This site posed a mixed chemical problem: hydrophobic side chains, which favor burial, lay among charged residues and backbone groups that need polar partners. The target was a pyruvate/ketoisovalerate oxidoreductase catalytic domain-containing protein, and the binder was a nanobody. All structures and outcomes here were computed, not measured.

Target: MNIRFTGFGGQGIILSGVIYGWAAILDNKNAIQTQSYGSSARGGACKCDVIIQDSYIYELVPSGNDILVAFSQPAFEKYKKSLIKNGLLFYDSDLVNIDKFDAESYSISATDIAFKEFGQKLFANIIMLGFLNAKTSIINPEAIEESIRHYVPSKFADTNIKAFKLGMKLN

Starting nanobody: QVQLVESGGGLVQAGDSLRLSCAASGRTGGLRAMGWFRQAPGKERERVASIDLSSGSTDYADSVKGRFTISRDNAKRTLYLQMNTLKPEDTAVYYCAAMLLRMWLYWGQGTQVTVSS

A model of the two together, with the target as the first chain:
Amino acid sequence: MNIRFTGFGGQGIILSGVIYGWAAILDNKNAIQTQSYGSSARGGACKCDVIIQDSYIYELVPSGNDILVAFSQPAFEKYKKSLIKNGLLFYDSDLVNIDKFDAESYSISATDIAFKEFGQKLFANIIMLGFLNAKTSIINPEAIEESIRHYVPSKFADTNIKAFKLGMKLN
Amino acid sequence: QVQLVESGGGLVQAGDSLRLSCAASGRTGGLRAMGWFRQAPGKERERVASIDLSSGSTDYADSVKGRFTISRDNAKRTLYLQMNTLKPEDTAVYYCAAMLLRMWLYWGQGTQVTVSS
Repeated sequence: MNIRFTGFGGQGIILSGVIYGWAAILDNKNAIQTQSYGSSARGGACKCDVIIQDSYIYELVPSGNDILVAFSQPAFEKYKKSLIKNGLLFYDSDLVNIDKFDAESYSISATDIAFKEFGQKLFANIIMLGFLNAKTSIINPEAIEESIRHYVPSKFADTNIKAFKLGMKLN
Repeated sequence: QVQLVESGGGLVQAGDSLRLSCAASGRTGGLRAMGWFRQAPGKERERVASIDLSSGSTDYADSVKGRFTISRDNAKRTLYLQMNTLKPEDTAVYYCAAMLLRMWLYWGQGTQVTVSS
């Protein structure tokens, strides 16, 4: 399973990948996480890849992304071709217009929901993690909550857990 | 969100047949394959049989080839494993599994098959 989180720097793209990769380890899976920051020549897009494998079965993971998560239009345009045939696209509908892109896709207004529910747009990435995991059930939700508590400052942990849980309830 | 529930396991004698069933419920996009795996005590879990959901192509472990048949009923969302000419070495917990995209992600609770001499 190869998952790519994409967007601009400051949208918590790397944090989303780190949280999800560690949650996979807590859920008794194998995981590898890699990062790449955009340059000014690339419009500042960044990405974080998480490769998750079942601990019972060791198979080589082919190239390309099974799942692409997009938080900006430039990142979507840059990385949309990395999605495999029959792969899944997740995107923030406040920030990305996919037009007629031929992929099975799921979207939420993660930025608007983050602002309305928590007063800050920065929770959009965690809401999207909840939505992604509810649609796919890749990782046990309790492992994701524990990973959030590990990586976010303790004073923000409960708010991020609420954001994650809210994302799991969205359609 | 895919739930898998196995049935049809039990205690049988060598040479007998069993049919395992796996009911699938829920839905995610990107399901590629379904299969049967087994795990004997002290051994690693191994693939027994699989079926590709788009092509219908089947694959079998060498140890069961010619004896076991995987099949699927799309309308009932049910996977079957027909196990013929059972041997004591077929004794294991049998798991139904579904592949999301490129990963065997969804697993049933397992059903015990015991083949006595």

Numbering is sequential along each chain and follows no antibody scheme. In the starting design, the first lead, CDR3 made most of the contacts, while framework residues Phe37, Arg45 and Trp107 covered the target's Tyr56–Ile57 loop. Mutations always refer to the binder.

## M103S/L105T

In CDR3, Met103 lay against target Met1, Lys29 and Ile52–Asp54, and Leu105 against target Ile138. With M103S/L105T, the predicted outcome for binding was an improvement, and this mutant became the current lead. Ser103 hydrogen-bonded to the backbone of target Met1, and Thr105 retained the Ile138 contact. Binder Trp104 gained a backbone hydrogen bond to target Glu59, although binder Arg102 lost its bond to target Pro62. The smaller side chains may have let the loop settle differently.

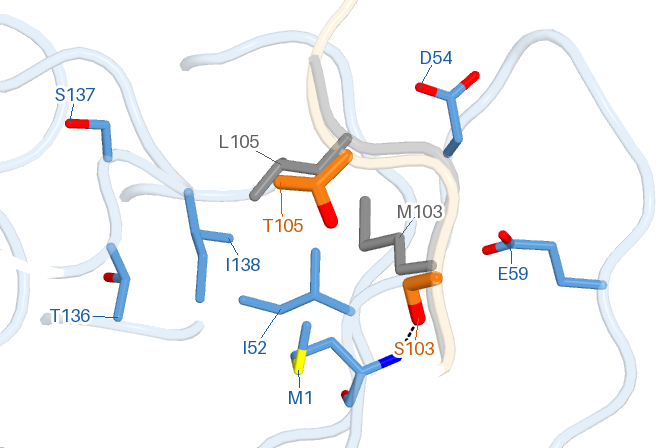
M103S/L105T near target Met1 and Ile138, with old side chains gray, new ones orange and target residues blue. These views use one predicted model apiece and draw its polar contacts as dashes; the text counts only contacts that most of the models share.

## L100S/L101D

Leu100 touched target Met1, Thr136 and Ile138, and Leu101 sat among target Met1, Asp66, Ile67, Gly87 and Leu88. Predicted binding with L100S/L101D worsened sharply, and no reliable complex emerged. Polar replacements probably suited this hydrophobic patch poorly, and target Asp66 may have repelled the aspartate.

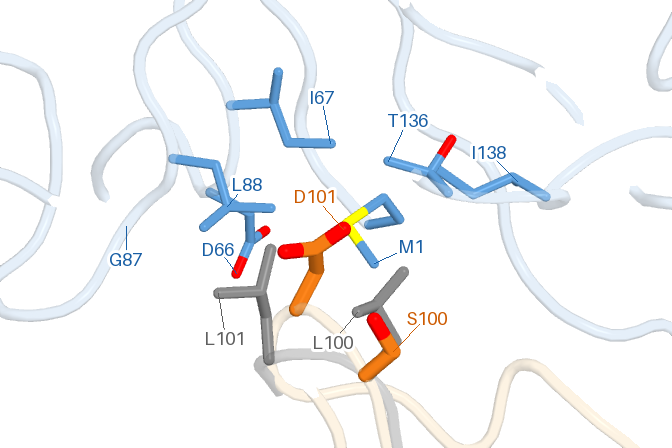
L100S/L101D overlaid on the lead's pose, near target Met1, Asp66 and Leu88.

## R32N/L101V/R102S

Besides shortening Leu101, this mutant replaced two arginines. Arg32 in CDR1 grazed target Asn86, while Arg102 formed a salt bridge with target Asp66 and hydrogen bonds to the Ser63 and Gly64 backbone. According to the prediction, R32N/L101V/R102S made the binder much worse at holding the target, leaving its placement uncertain. Serine could not reproduce that charged network, a plausible but unisolated cause.

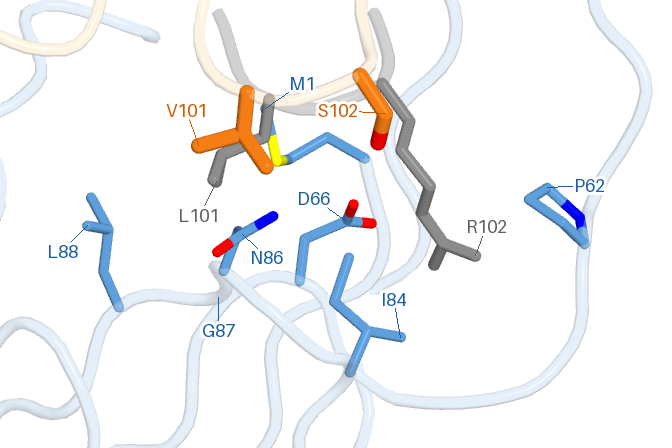
L101V/R102S overlaid on the lead's pose, near target Pro62, Asp66 and Leu88.

## T28E/L100T/S103M

Thr28 in CDR1 brushed target Lys135, and Leu100 and Ser103 both contacted target Met1. The T28E/L100T/S103M change greatly decreased predicted affinity, with no dependable binding mode. Methionine had been accommodated at 103 initially, so suspicion fell more on the reduced hydrophobic surface at 100 or the added charge.

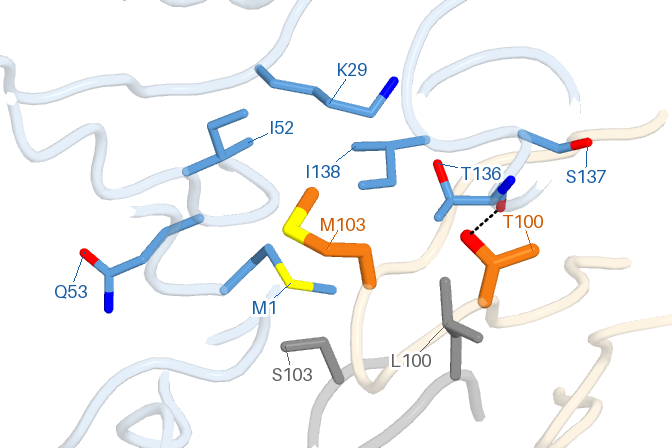
L100T/S103M near target Met1, Ile52 and Ile138.

## R32K/L101Y/Y106W

Arg32 and Leu101 were changed along with binder Tyr106, which lay against target Thr136 and Ser137 and hydrogen-bonded to the Thr136 backbone. For R32K/L101Y/Y106W, the computed outcome was a steep decline, without a settled orientation. Burying a hydroxyl at 101 or losing the hydroxyl at 106 could have been costly.

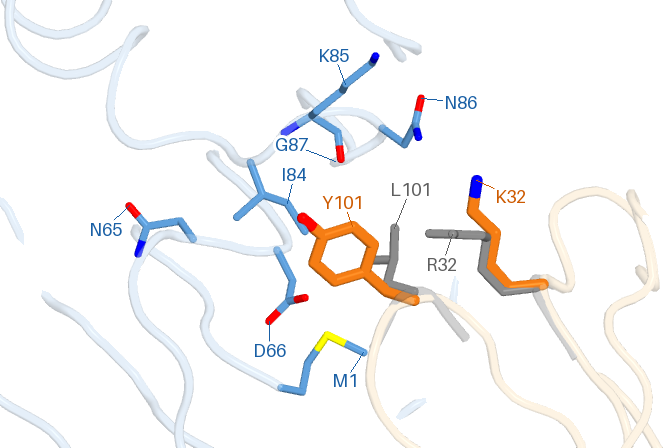
R32K/L101Y overlaid on the lead's pose, near target Asp66 and Asn86.

## G29S/L101G/S103G

Gly29 in CDR1 only skimmed target Glu104, whereas Leu101 and Ser103 both met target Met1. Modelled binding with G29S/L101G/S103G worsened greatly, and the complex was poorly defined. The new glycines presumably left the hydrophobic patch uncovered and made CDR3 more flexible.

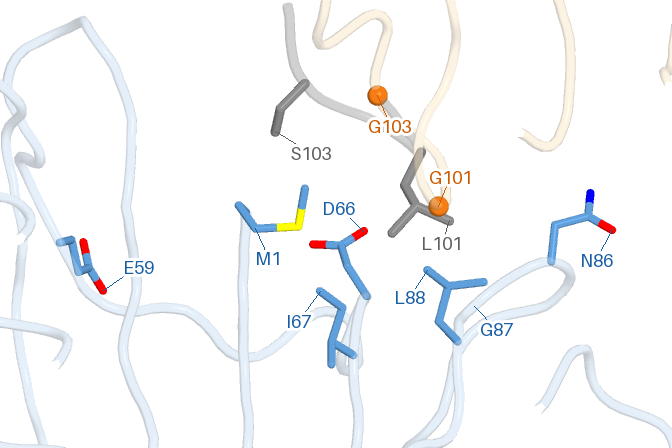
L101G/S103G near target Met1, Ile67 and Leu88.

## R32F/L101P

Arg32 bordered target Asn86, and Leu101 reached target Ile67 and Leu88. By prediction, R32F/L101P left the binder far worse at holding the target, with no convincing fit. Proline, which restricts the backbone and lacks leucine's reach, may have distorted the loop.

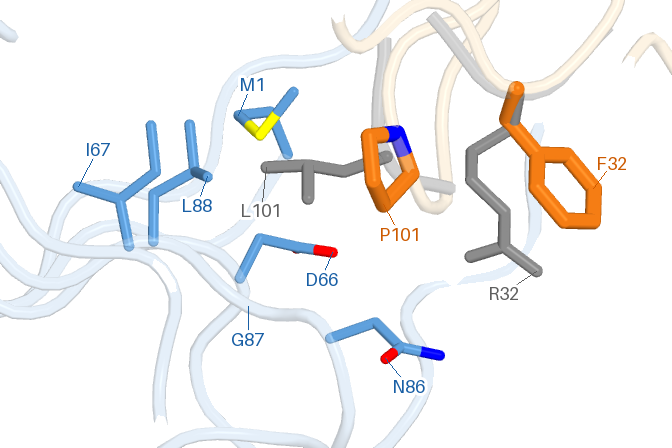
R32F/L101P overlaid on the lead's pose, near target Asn86 and Leu88.

## R32K/L101R

The same two residues, beside target Asn86 and on the hydrophobic patch respectively, were next replaced with basic ones. R32K/L101R markedly decreased expected affinity and yielded no trustworthy structure. Although target Asp66 was nearby, pairing with it perhaps could not repay burying a charge among nonpolar side chains.

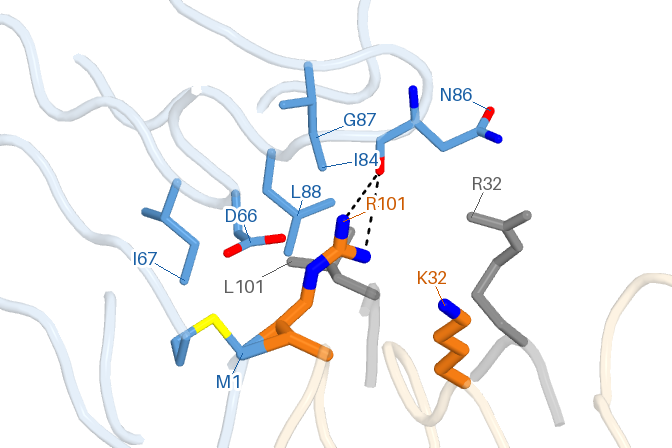
R32K/L101R near target Asp66, Ile67 and Asn86.

## G29A/L101F/T105V

Gly29 lay at the edge of target Glu104, Leu101 on the hydrophobic patch, and Thr105 against target Ile138. The predicted outcome of G29A/L101F/T105V was a large decline, and the binder could not be placed with confidence. All three replacements were nonpolar, and the earlier contacts did not explain the result.

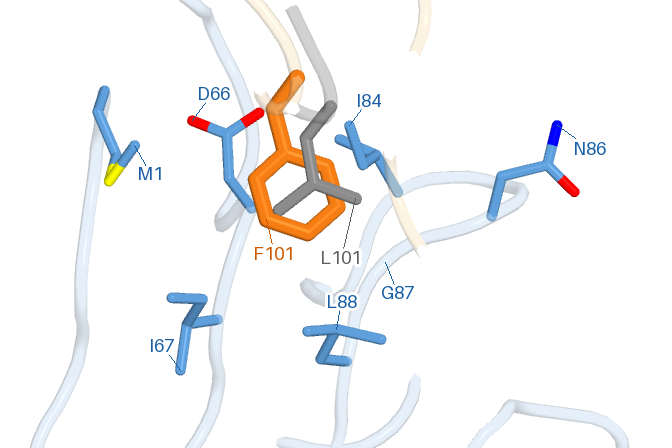
L101F near target Met1, Ile67 and Leu88.

## G29K/G30F/T105H

Gly29 had only its marginal contact, Gly30 had no consistent partner, and Thr105 touched target Ile138. Predicted binding with G29K/G30F/T105H improved, making this the current lead.

Binder Lys29 hydrogen-bonded to target Tyr106, and binder Phe30 rested on target Leu88, Tyr106 and Thr136. Binder His105 lay between target Lys29 and Ile138, bonding through its own backbone to the former and to the backbone of the latter. Binder Leu101 lost contact with target Asp66 and Gly87. The gain plausibly came from recruiting CDR1 and adding hydrogen bonds, though no mutation was tested alone.

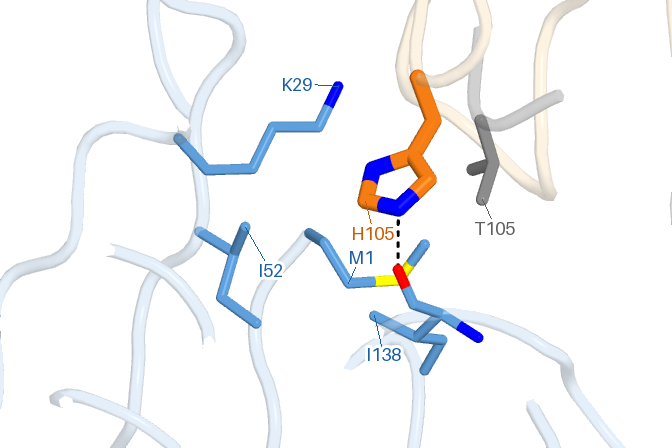
T105H near target Met1, Lys29 and Ile138.

## R32K/L101Y/H105D

Arg32 still grazed target Asn86, Leu101 touched target Met1, Ile67 and Leu88, and His105 bridged target Lys29 and Ile138. According to the prediction, R32K/L101Y/H105D made the binder much worse at holding the target, with no clear docking position. R32K/L101Y had also appeared in an earlier decline, so the aspartate was not necessarily responsible.

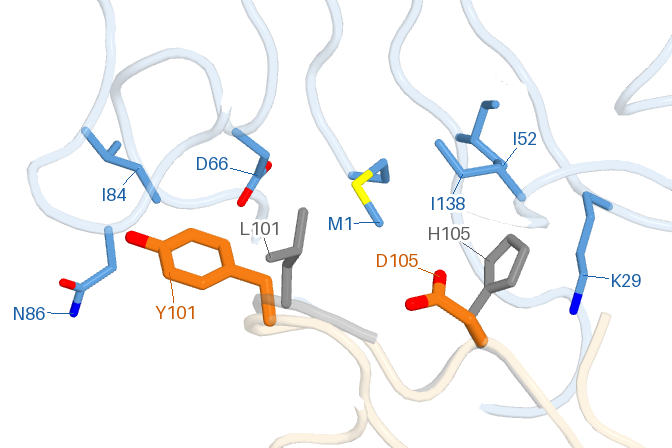
L101Y/H105D overlaid on the lead's pose, near target Lys29, Asp66 and Ile138.

## R27N/T28M/L101F

Arg27 in CDR1 leaned on target Lys135 and bonded to its backbone, Thr28 had no steady partner, and Leu101 remained on the hydrophobic patch. The R27N/T28M/L101F change increased predicted affinity, and the mutant became the current lead.

Asn27 kept the backbone bond and added one to target Ser137, while Met28 found no lasting contact. Phe101 retained leucine's partners and also reached target Asp66, Thr136 and Ile138. Binder Trp107 lost its hydrogen bond to target Asp54. The ring appeared to fill the patch more completely, but L101F had earlier accompanied a large decline, so any benefit probably depended on the surrounding residues.

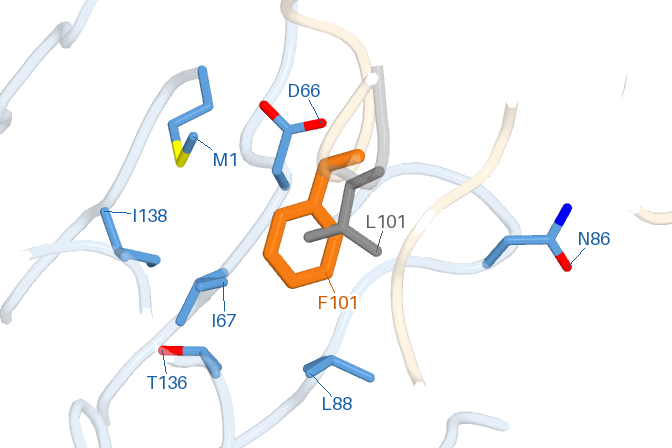
L101F near target Met1, Ile67, Leu88 and Ile138.

## F30G/F101R

Phe30 and Phe101 shared target Leu88 and Thr136 as partners. With F30G/F101R, the computed outcome was a severe decline, and the binding mode was unresolved. Earlier leads had managed with Gly30, whereas Arg101 had already featured in a decline, again suggesting that the patch disfavored charge.

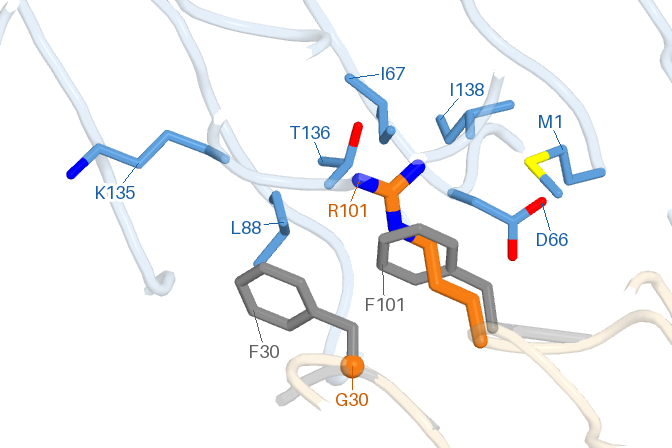
F30G/F101R overlaid on the lead's pose, near target Leu88 and Thr136.

## K29E/S103K/Y106K

Binder Lys29 hydrogen-bonded to target Tyr106, while binder Ser103 and Tyr106 bonded to the backbone of target Met1 and Ser137, respectively. Predicted binding with K29E/S103K/Y106K worsened substantially, leaving no credible arrangement. These bonds were probably disrupted, and Lys103 may have been repelled by target Lys29.

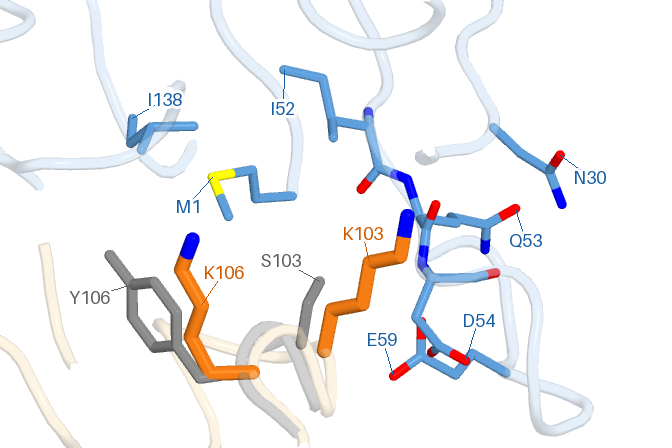
S103K/Y106K overlaid on the lead's pose, near target Met1, Asp54 and Ile138.

## N27R/S103L/H105L

Asn27 hydrogen-bonded to target Lys135 and Ser137, Ser103 to target Met1, and His105 to target Lys29 and Ile138. By prediction, N27R/S103L/H105L made the binder far worse at holding the target.

Arg27 bonded to the backbone of target Ala134 and Lys135 but lost Ser137. Leu103 touched target Met1 and Ile52–Asp54, and Leu105 only target Lys29, neither forming hydrogen bonds. The bond from binder Trp104 to target Glu59 also disappeared. CDR3 had reverted toward its starting chemistry, and nonpolar contact apparently did not replace the polar interactions.

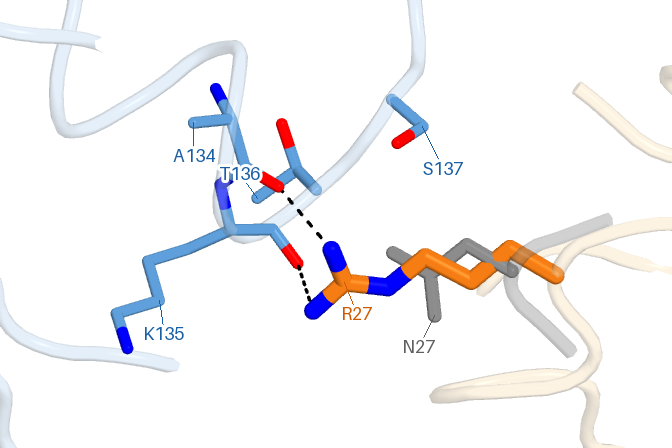
N27R near target Ala134, Lys135 and Ser137.

## F30V/L100F/H105I

Phe30 covered target Leu88, Tyr106, Lys135 and Thr136, while Leu100 and His105 both touched target Met1 and Ile138. F30V/L100F/H105I strongly decreased predicted affinity, and the complex was not reliably modelled. Valine offered less surface, phenylalanine may have crowded position 100, and isoleucine's side chain could not hydrogen-bond.

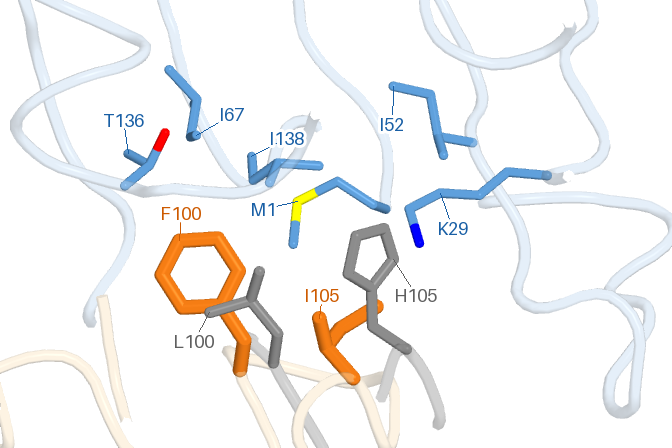
L100F/H105I near target Met1, Lys29 and Ile138.

## What the predictions favored

The best design carried M103S/L105T, then G29K/G30F/T105H, then R27N/T28M/L101F. It was predicted to bind far better than the start, with a confidently modelled interface.

Final nanobody: QVQLVESGGGLVQAGDSLRLSCAASGNMKFLRAMGWFRQAPGKERERVASIDLSSGSTDYADSVKGRFTISRDNAKRTLYLQMNTLKPEDTAVYYCAAMLFRSWHYWGQGTQVTVSS

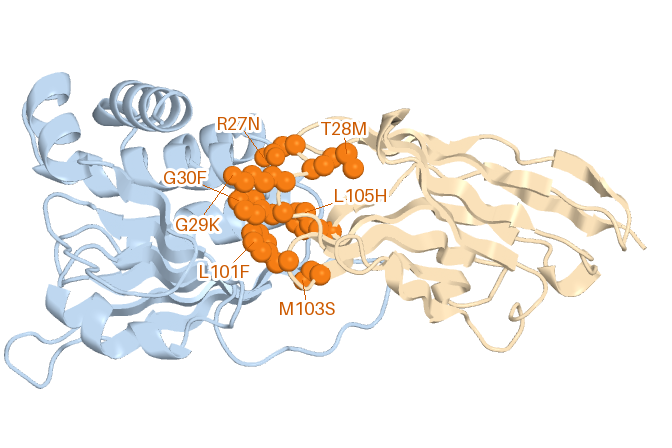
The final complex, with the target pale blue, the binder pale orange and side chains differing from the start as orange spheres.

The predictions favored a hydrophobic center, with binder Leu100, Phe101 and Phe30 covering the surface formed by target Met1, Ile67, Leu88, Thr136 and Ile138. Leucine also served at 101, and phenylalanine appeared in a gain only alongside Phe30 and His105.

Around that center, they favored polar groups matched largely to the target's backbone: a small hydroxyl at binder position 103, histidine at 105, asparagine at 27, lysine at 29 and tyrosine at 106. Binder Arg102 supplied the positive charge for target Asp66, and binder Arg32 bonded to the backbone of target Asn86. Binder Phe37, Arg45, Trp104 and Trp107, never varied, covered target Ile57.

The predictions disfavored charged, polar, small or proline residues at 101, each replacement tried at 100, and exchanging the hydrogen-bonding side chains at 103 and 105 for aliphatic ones in the later lead. Because mutations always came in combination, these preferences remain inferences.